A phenylalanine sits on a helix of the target, the type VII toxin-antitoxin system MntA family adenylyltransferase antitoxin from Lysinibacillus. With a neighbouring tyrosine and leucine it forms a hydrophobic patch, while aspartates on loops and a strand give the site an acidic side. The binder is a 114-residue nanobody.

Target sequence: MQRNWQKVVVEKLATAVKPAFVIVFGYYARGSAREDSDLDIAYFADKPLSSYERFLLAGEIAQACNVDIDLVDMKTVDTVFAAQIFSSGMVIDR

Starting nanobody: QVQLVESGGGLVQAGGSLRLSCAASGSISSFRYEGWYRQAPGKQRELVAAILSSGEIVYADSVKGRFTLSRDNAKNTVYLQMNSLKPEDTAVYYCNVRLRTDYWGQGTQVTVSS

All structures and binding changes here are computed by a model, not measured. Numbering runs sequentially along each chain and follows no antibody scheme.

At the start, the binder's Tyr33, Leu47 and Leu52 rest against target Phe55, and its Leu47, Val58 and Ala60 meet target Tyr52. Binder Glu56 hydrogen-bonds to target Ser51, while binder Arg32 and Arg98 pair with aspartates. Each mutant is made from, and compared with, the parent sequence, meaning the best design so far.

## Mutant 1

Does p.Tyr33Trp with p.Arg100Tyr make this nanobody a weaker binder?

Prediction: Yes, far weaker. In the parent sequence, Tyr33 of CDR1 lies against target Phe55, and Arg100 of CDR3 grazes target Asp36. The mutant cannot be placed reliably on the target. The larger ring, the lost charge or both could be responsible.

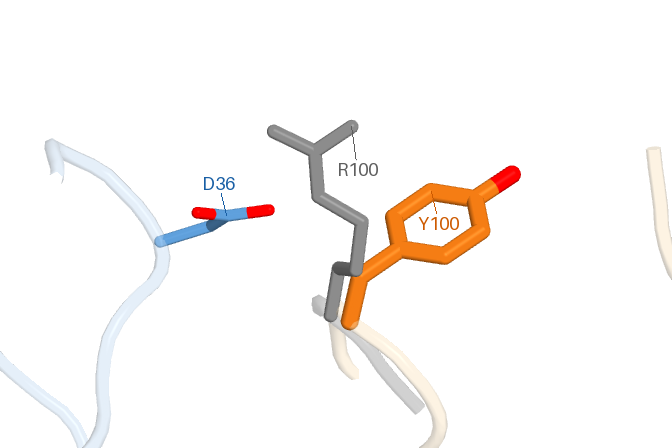
The p.Arg100Tyr mutation laid onto the parent pose, with the old side chain gray, the new one orange and target Asp36 blue. Dashes in these pictures mark polar contacts in a single prediction; only those that persist from model to model count as bonds in the text.

## Mutant 2

How does binding shift, if at all, with p.Tyr33Asp?

Prediction: It shifts sharply downward. The aromatic ring that meets target Phe55 gives way to a short, charged side chain, and no dependable pose emerges. Aspartate is probably a poor partner for a hydrophobic ring, especially at an already acidic site.

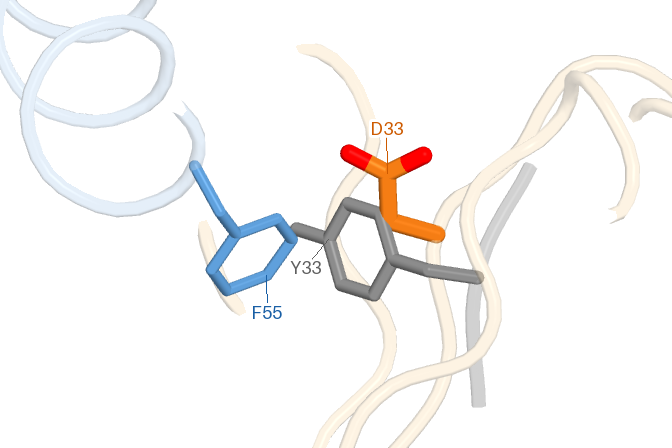
The p.Tyr33Asp mutation beside target Phe55.

## Mutant 3

Does p.Glu56His represent an improvement in binding?

Prediction: No, a large regression. Glu56 in CDR2 hydrogen-bonds to target Ser51, and with histidine the binder's placement becomes uncertain. Histidine can form hydrogen bonds too, so glutamate's reach or negative charge may be what matters near target Arg54.

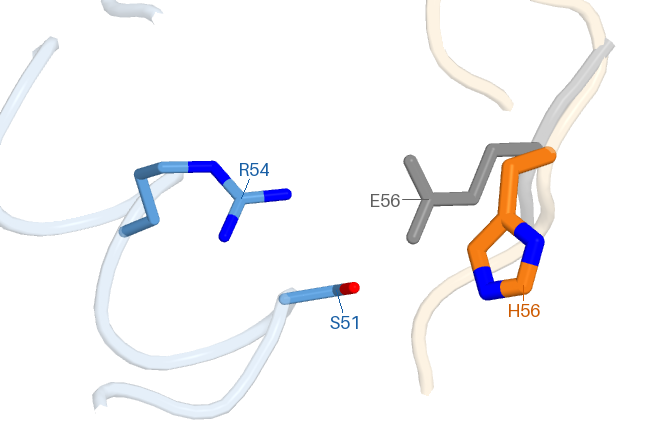
The p.Glu56His mutation laid onto the parent pose, with target Ser51 and Arg54.

## Mutant 4

Would p.Arg100His tighten or loosen the grip on the target?

Prediction: Loosen it. Binder Arg100 only brushes target Asp36, so direct contact hardly explains why this mutant lacks a reliable pose. Longer-range attraction to the aspartates may count, and a mostly neutral histidine would offer little of it.

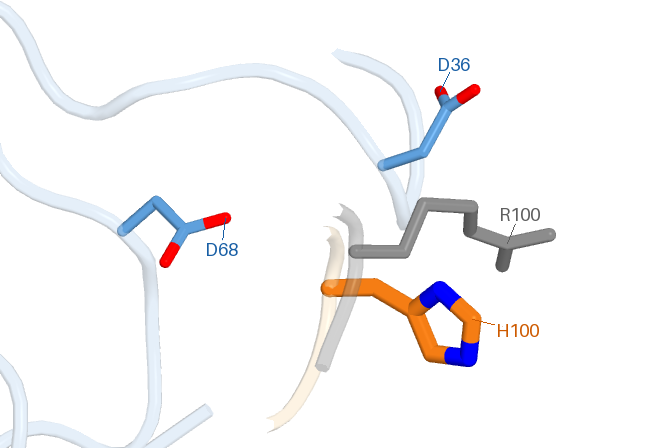
The p.Arg100His mutation with target Asp36 and Asp68.

## Mutant 5

Does p.Val58Phe weaken binding to the target?

Prediction: Yes, greatly. Val58 in CDR2 fits against Ser51 and Tyr52 on the target helix, whereas the mutant finds no convincing arrangement. Both side chains are hydrophobic, which points to size: a phenyl ring probably needs more room than the helix leaves.

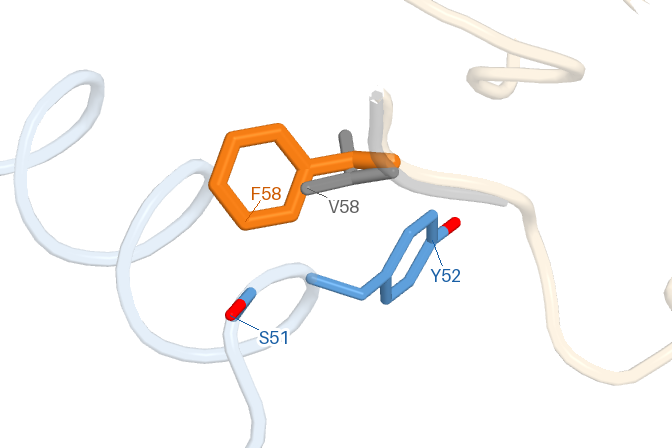
The p.Val58Phe mutation laid onto the parent pose, with target Ser51 and Tyr52.

## Mutant 6

Which way, if any, does binding move with p.Leu52Arg and p.Arg98Leu together?

Prediction: It moves far downward. Leu52 in CDR2 touches target Phe55, and Arg98 in CDR3 forms a salt bridge with target Asp68. The mutations put a charge at the hydrophobic contact and remove one from the acidic contact. No trustworthy pose results, and either change could be the cause.

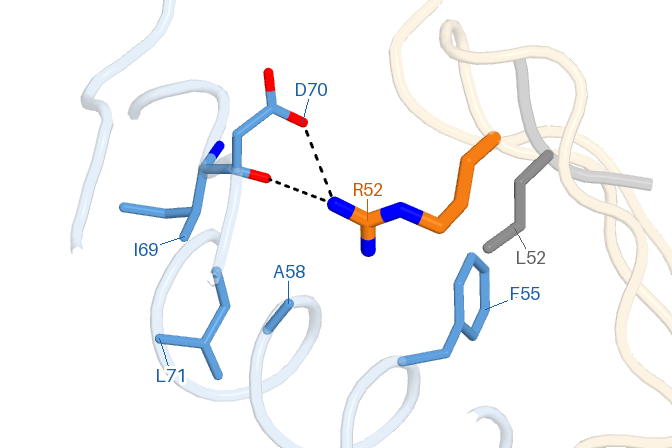
The p.Leu52Arg mutation with the target's Phe55, Ala58, Ile69, Asp70 and Leu71.

## Mutant 7

Is p.Arg32Lys with p.Tyr59Leu an improvement?

Prediction: Yes, an improvement. Lys32 in CDR1 keeps arginine's salt bridges to target Asp38 and Asp68 and still lies against Asp68. Leu59 in CDR2, like the tyrosine before it, only skims target Tyr52. Elsewhere, binder Glu56 gains a salt bridge to target Arg54, which may help, although this mutant cannot show which mutation is responsible. Both enter the parent sequence.

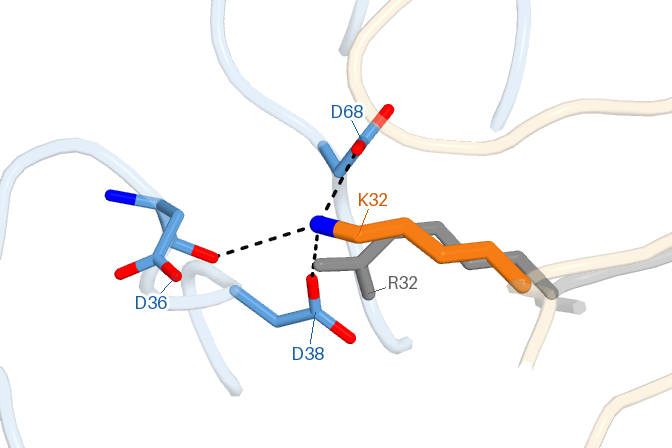
The p.Arg32Lys mutation with target Asp36, Asp38 and Asp68.

## Mutant 8

Would p.Leu59Met tighten or loosen the binder's hold?

Prediction: Neither, likely. Methionine makes the same marginal contact with target Tyr52 as leucine does, so its extra flexibility seems to have little to act on. The parent sequence keeps Leu59.

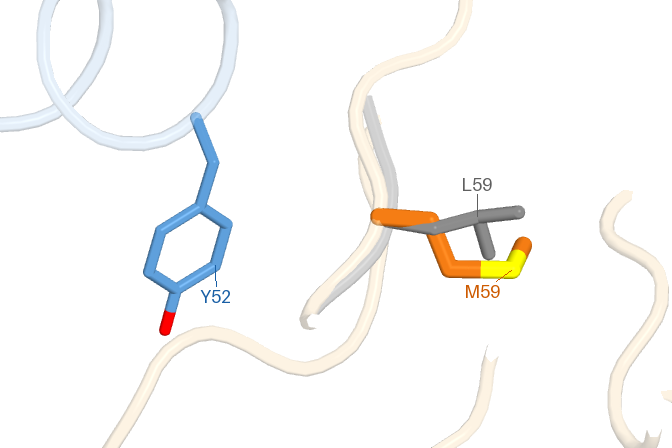
The p.Leu59Met mutation beside target Tyr52.

## Mutant 9

Does p.Leu52Phe make the nanobody a weaker binder?

Prediction: Yes, much weaker. Binder Leu52 rests on target Phe55, and although two phenyl rings can stack, this mutant has no well-defined placement. The space, shared with binder Tyr33 and Leu47, may not accommodate a larger, rigid side chain.

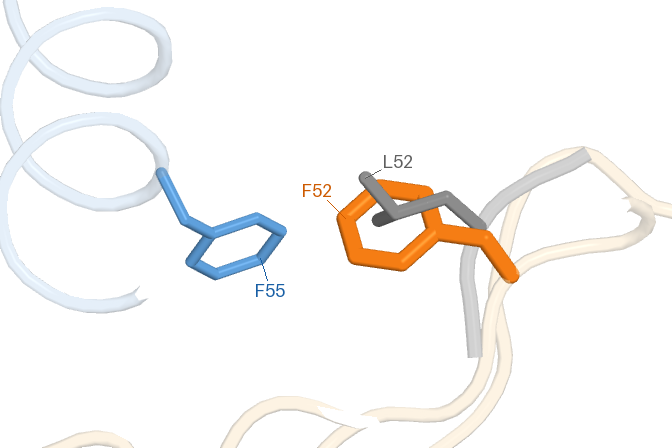
The p.Leu52Phe mutation beside target Phe55.

## Mutant 10

How does binding respond, if at all, to p.Tyr33Leu?

Prediction: It shifts downward. Unlike tyrosine on target Phe55, leucine holds no consistent contact, and the binder moves. Its Ala50 now reaches Phe55, but its Glu56 and Arg98 lose their salt bridges to target Arg54 and Asp68, and its Lys32 stops packing against Asp68. The tyrosine ring seems to help position the whole interface.

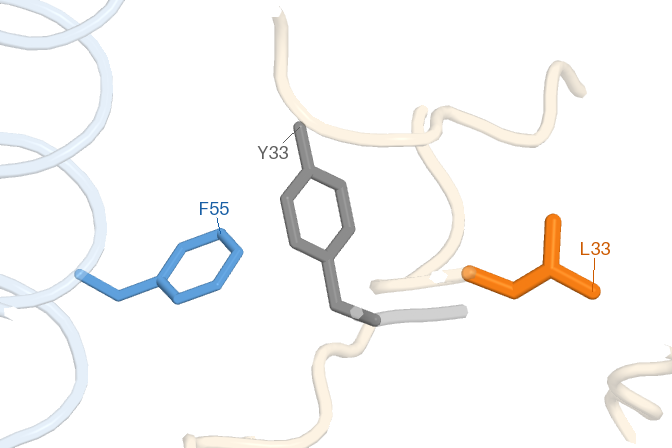
The p.Tyr33Leu mutation beside target Phe55.

## Mutant 11

Does p.Arg98His improve binding to the target?

Prediction: Yes, it does. Arginine's salt bridge with target Asp68 becomes a hydrogen bond and close packing from histidine. Binder Lys32 moves a salt bridge from target Asp68 to Asp70, binder Ala50 meets target Phe55, and binder Arg100 settles against target Asp36. The compact polar ring may let its neighbours fit better. His98 joins the parent sequence.

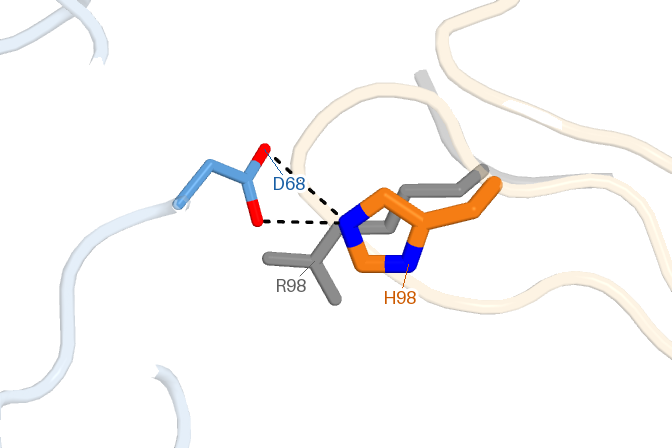
The p.Arg98His mutation beside target Asp68.

## Mutant 12

Would p.Lys32Trp tighten or loosen the grip?

Prediction: Loosen it considerably. Tryptophan lies across target Asp38, Asp68 and Asp70, but cannot replace lysine's salt bridges to Asp38 and Asp70. Target Ser51 also loses its hydrogen bond with binder Glu56 and its packing with binder Val58, while binder His98 no longer presses on Asp68. Covering these aspartates is apparently no substitute for matching their charge.

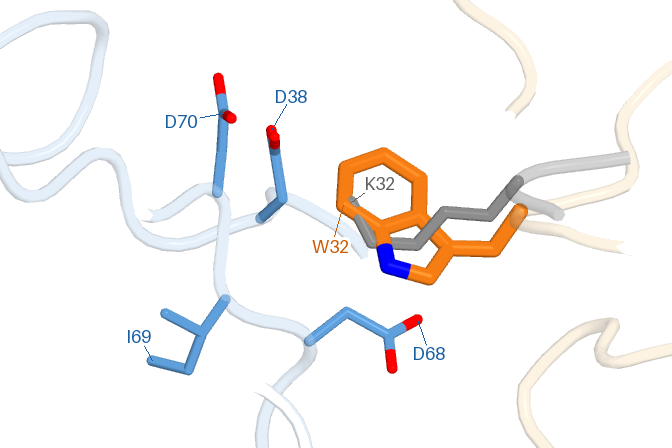
The p.Lys32Trp mutation with target Asp38, Asp68, Ile69 and Asp70.

## Mutant 13

Does p.Leu52Ile weaken binding?

Prediction: No, binding is about the same. Isoleucine preserves the contact with target Phe55, and a salt bridge from binder Arg100 to target Asp36 disappears without evident cost. Set beside the phenylalanine result, this suggests that the position suits an aliphatic side chain of leucine's size. Leu52 stays.

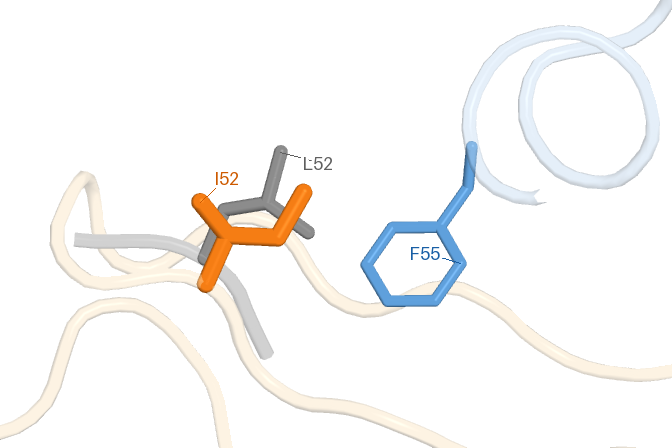
The p.Leu52Ile mutation beside target Phe55.

## Mutant 14

How does binding shift, if at all, with p.Arg100Leu?

Prediction: It shifts downward. In the parent sequence, Arg100 now lies against target Asp36 and forms a salt bridge with it, whereas leucine scarcely reaches it. As with histidine earlier, losing positive charge near the aspartates is a plausible cause.

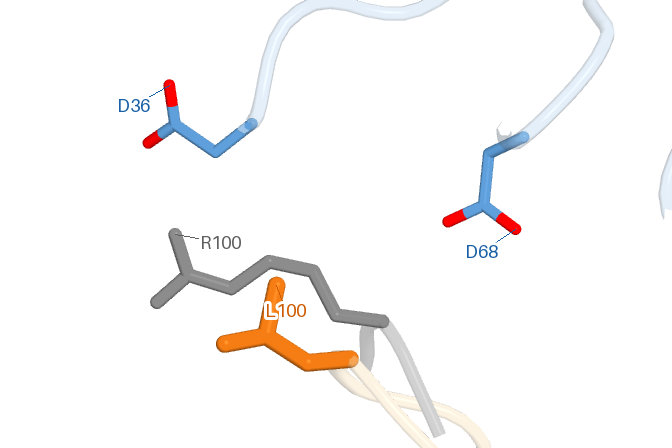
The p.Arg100Leu mutation with target Asp36 and Asp68.

## Mutant 15

Does p.Leu59Tyr, which restores the starting residue, represent an improvement?

Prediction: No, binding is neither clearly better nor worse. Either side chain makes only glancing contact with target Tyr52. This suggests that the gain in mutant 7 comes mainly from p.Arg32Lys, though the comparison is now made with His98 present. Leu59 is retained.

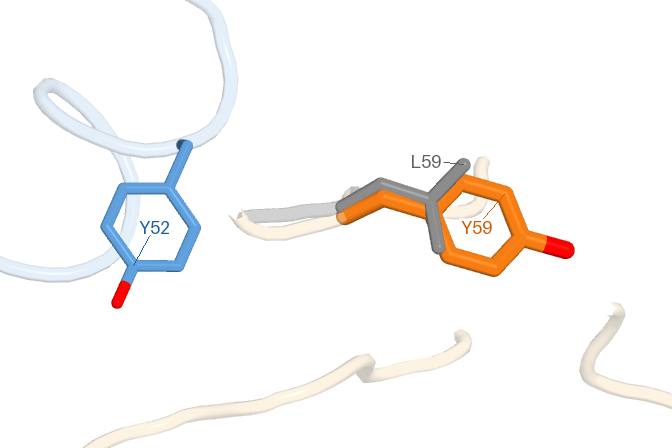
The p.Leu59Tyr mutation beside target Tyr52.

## Mutant 16

Would p.Leu59Asn firm up or relax the hold on the target?

Prediction: Probably neither. The small, polar asparagine also just grazes target Tyr52. Binder Arg100 trades its salt bridge with target Asp36 for bridges to Asp38 and Asp68 and a hydrogen bond to the Asp36 backbone, with no apparent net benefit. The parent sequence is unchanged.

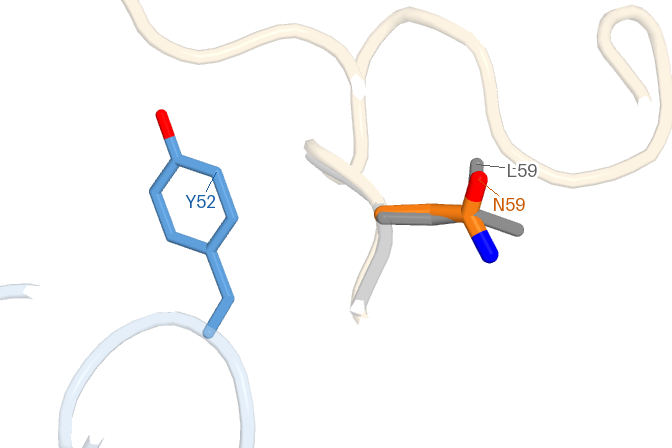
The p.Leu59Asn mutation beside target Tyr52.

## Mutant 17

Does p.Val58Ala make this nanobody a weaker binder?

Prediction: No, a stronger one. Valine here touches target Ser51, Tyr52 and Phe55, while alanine keeps only the Phe55 contact. Binder Glu56, however, now nestles against Ser51. A smaller side chain may let CDR2 sit more comfortably on the helix, which fits the large loss with phenylalanine at this position. Ala58 is carried forward.

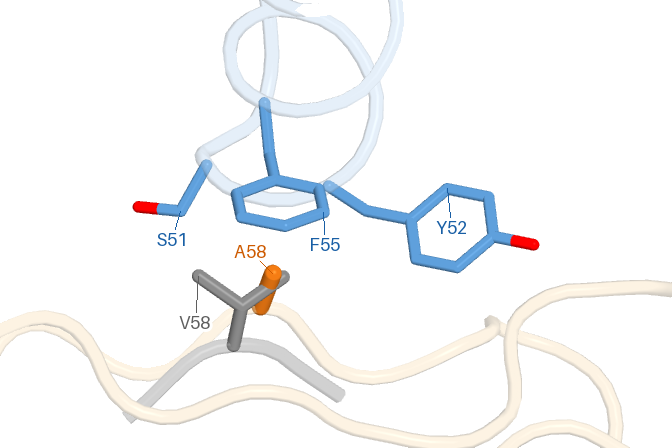
The p.Val58Ala mutation with target Ser51, Tyr52 and Phe55.

## Mutant 18

Which way, if any, does binding move with p.Lys32Phe and p.Tyr33Val?

Prediction: Steeply downward. Lysine bridges to target Asp38 and Asp70, rests on Asp68 and hydrogen-bonds to the Ile69 backbone, whereas phenylalanine finds no lasting partner. Valine still touches target Phe55, as tyrosine does, but the binder changes position. Its Phe31 meets target Asp38, its Ser53 hydrogen-bonds to target Asp70, and its Ala58 leaves Phe55 for target Ser51. Earlier losses at both CDR1 positions suggest that either mutation could contribute.

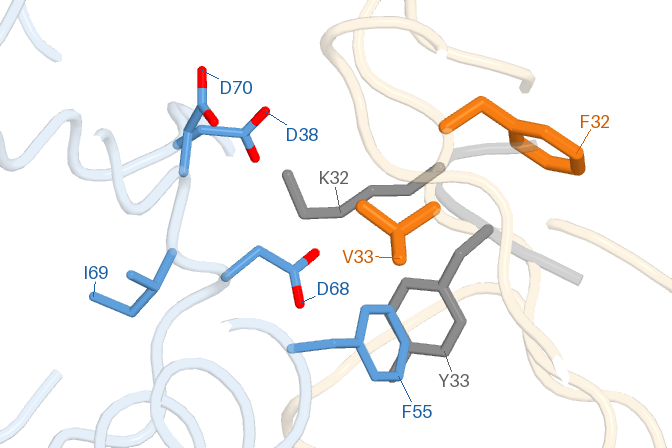
The p.Lys32Phe and p.Tyr33Val mutations with target Asp38, Phe55, Asp68, Ile69 and Asp70.

## What this target wants

The best design is mutant 17, which carries p.Arg32Lys, p.Val58Ala, p.Tyr59Leu and p.Arg98His. It is predicted to bind far better than the starting nanobody, and its interface is modelled with confidence.

Final sequence: QVQLVESGGGLVQAGGSLRLSCAASGSISSFKYEGWYRQAPGKQRELVAAILSSGEIALADSVKGRFTLSRDNAKNTVYLQMNSLKPEDTAVYYCNVHLRTDYWGQGTQVTVSS

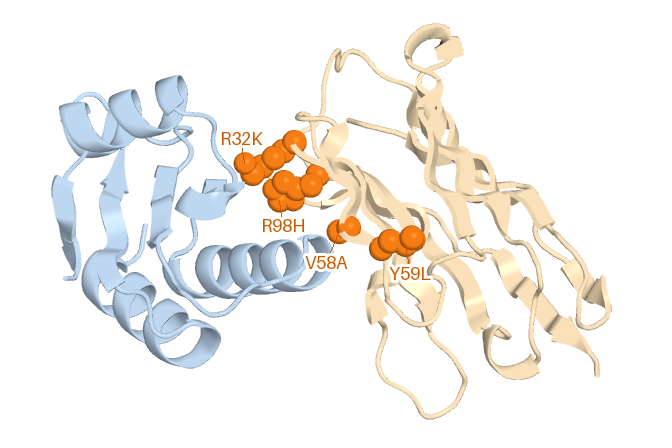
The whole final complex, with the target pale blue, the binder pale orange and side chains that differ from the start as orange spheres.

On the helix, the predictions favor a closely fitted hydrophobic surface around target Phe55, built from binder Tyr33, Leu47, Ala50, Leu52 and Ala58. They prefer tyrosine at 33, leucine or isoleucine at 52 and a small side chain at 58. Binder Glu56 adds an acidic partner for target Ser51 and Arg54. Framework residues Leu47 and Ala60 cover target Tyr52, with Leu47 also giving it a backbone hydrogen bond and touching target Leu56, but no mutant tests them.

On the acidic side, the predictions favor lysine at binder position 32 for target Asp38 and Asp70, histidine at 98 for target Asp68, and arginine at 100 beside target Asp36. Binder position 59 tolerates every residue tried. The changes they argue against are bulky rings at 52 or 58, replacing Tyr33, histidine at 56, and removing the positive charge at 32 or 100.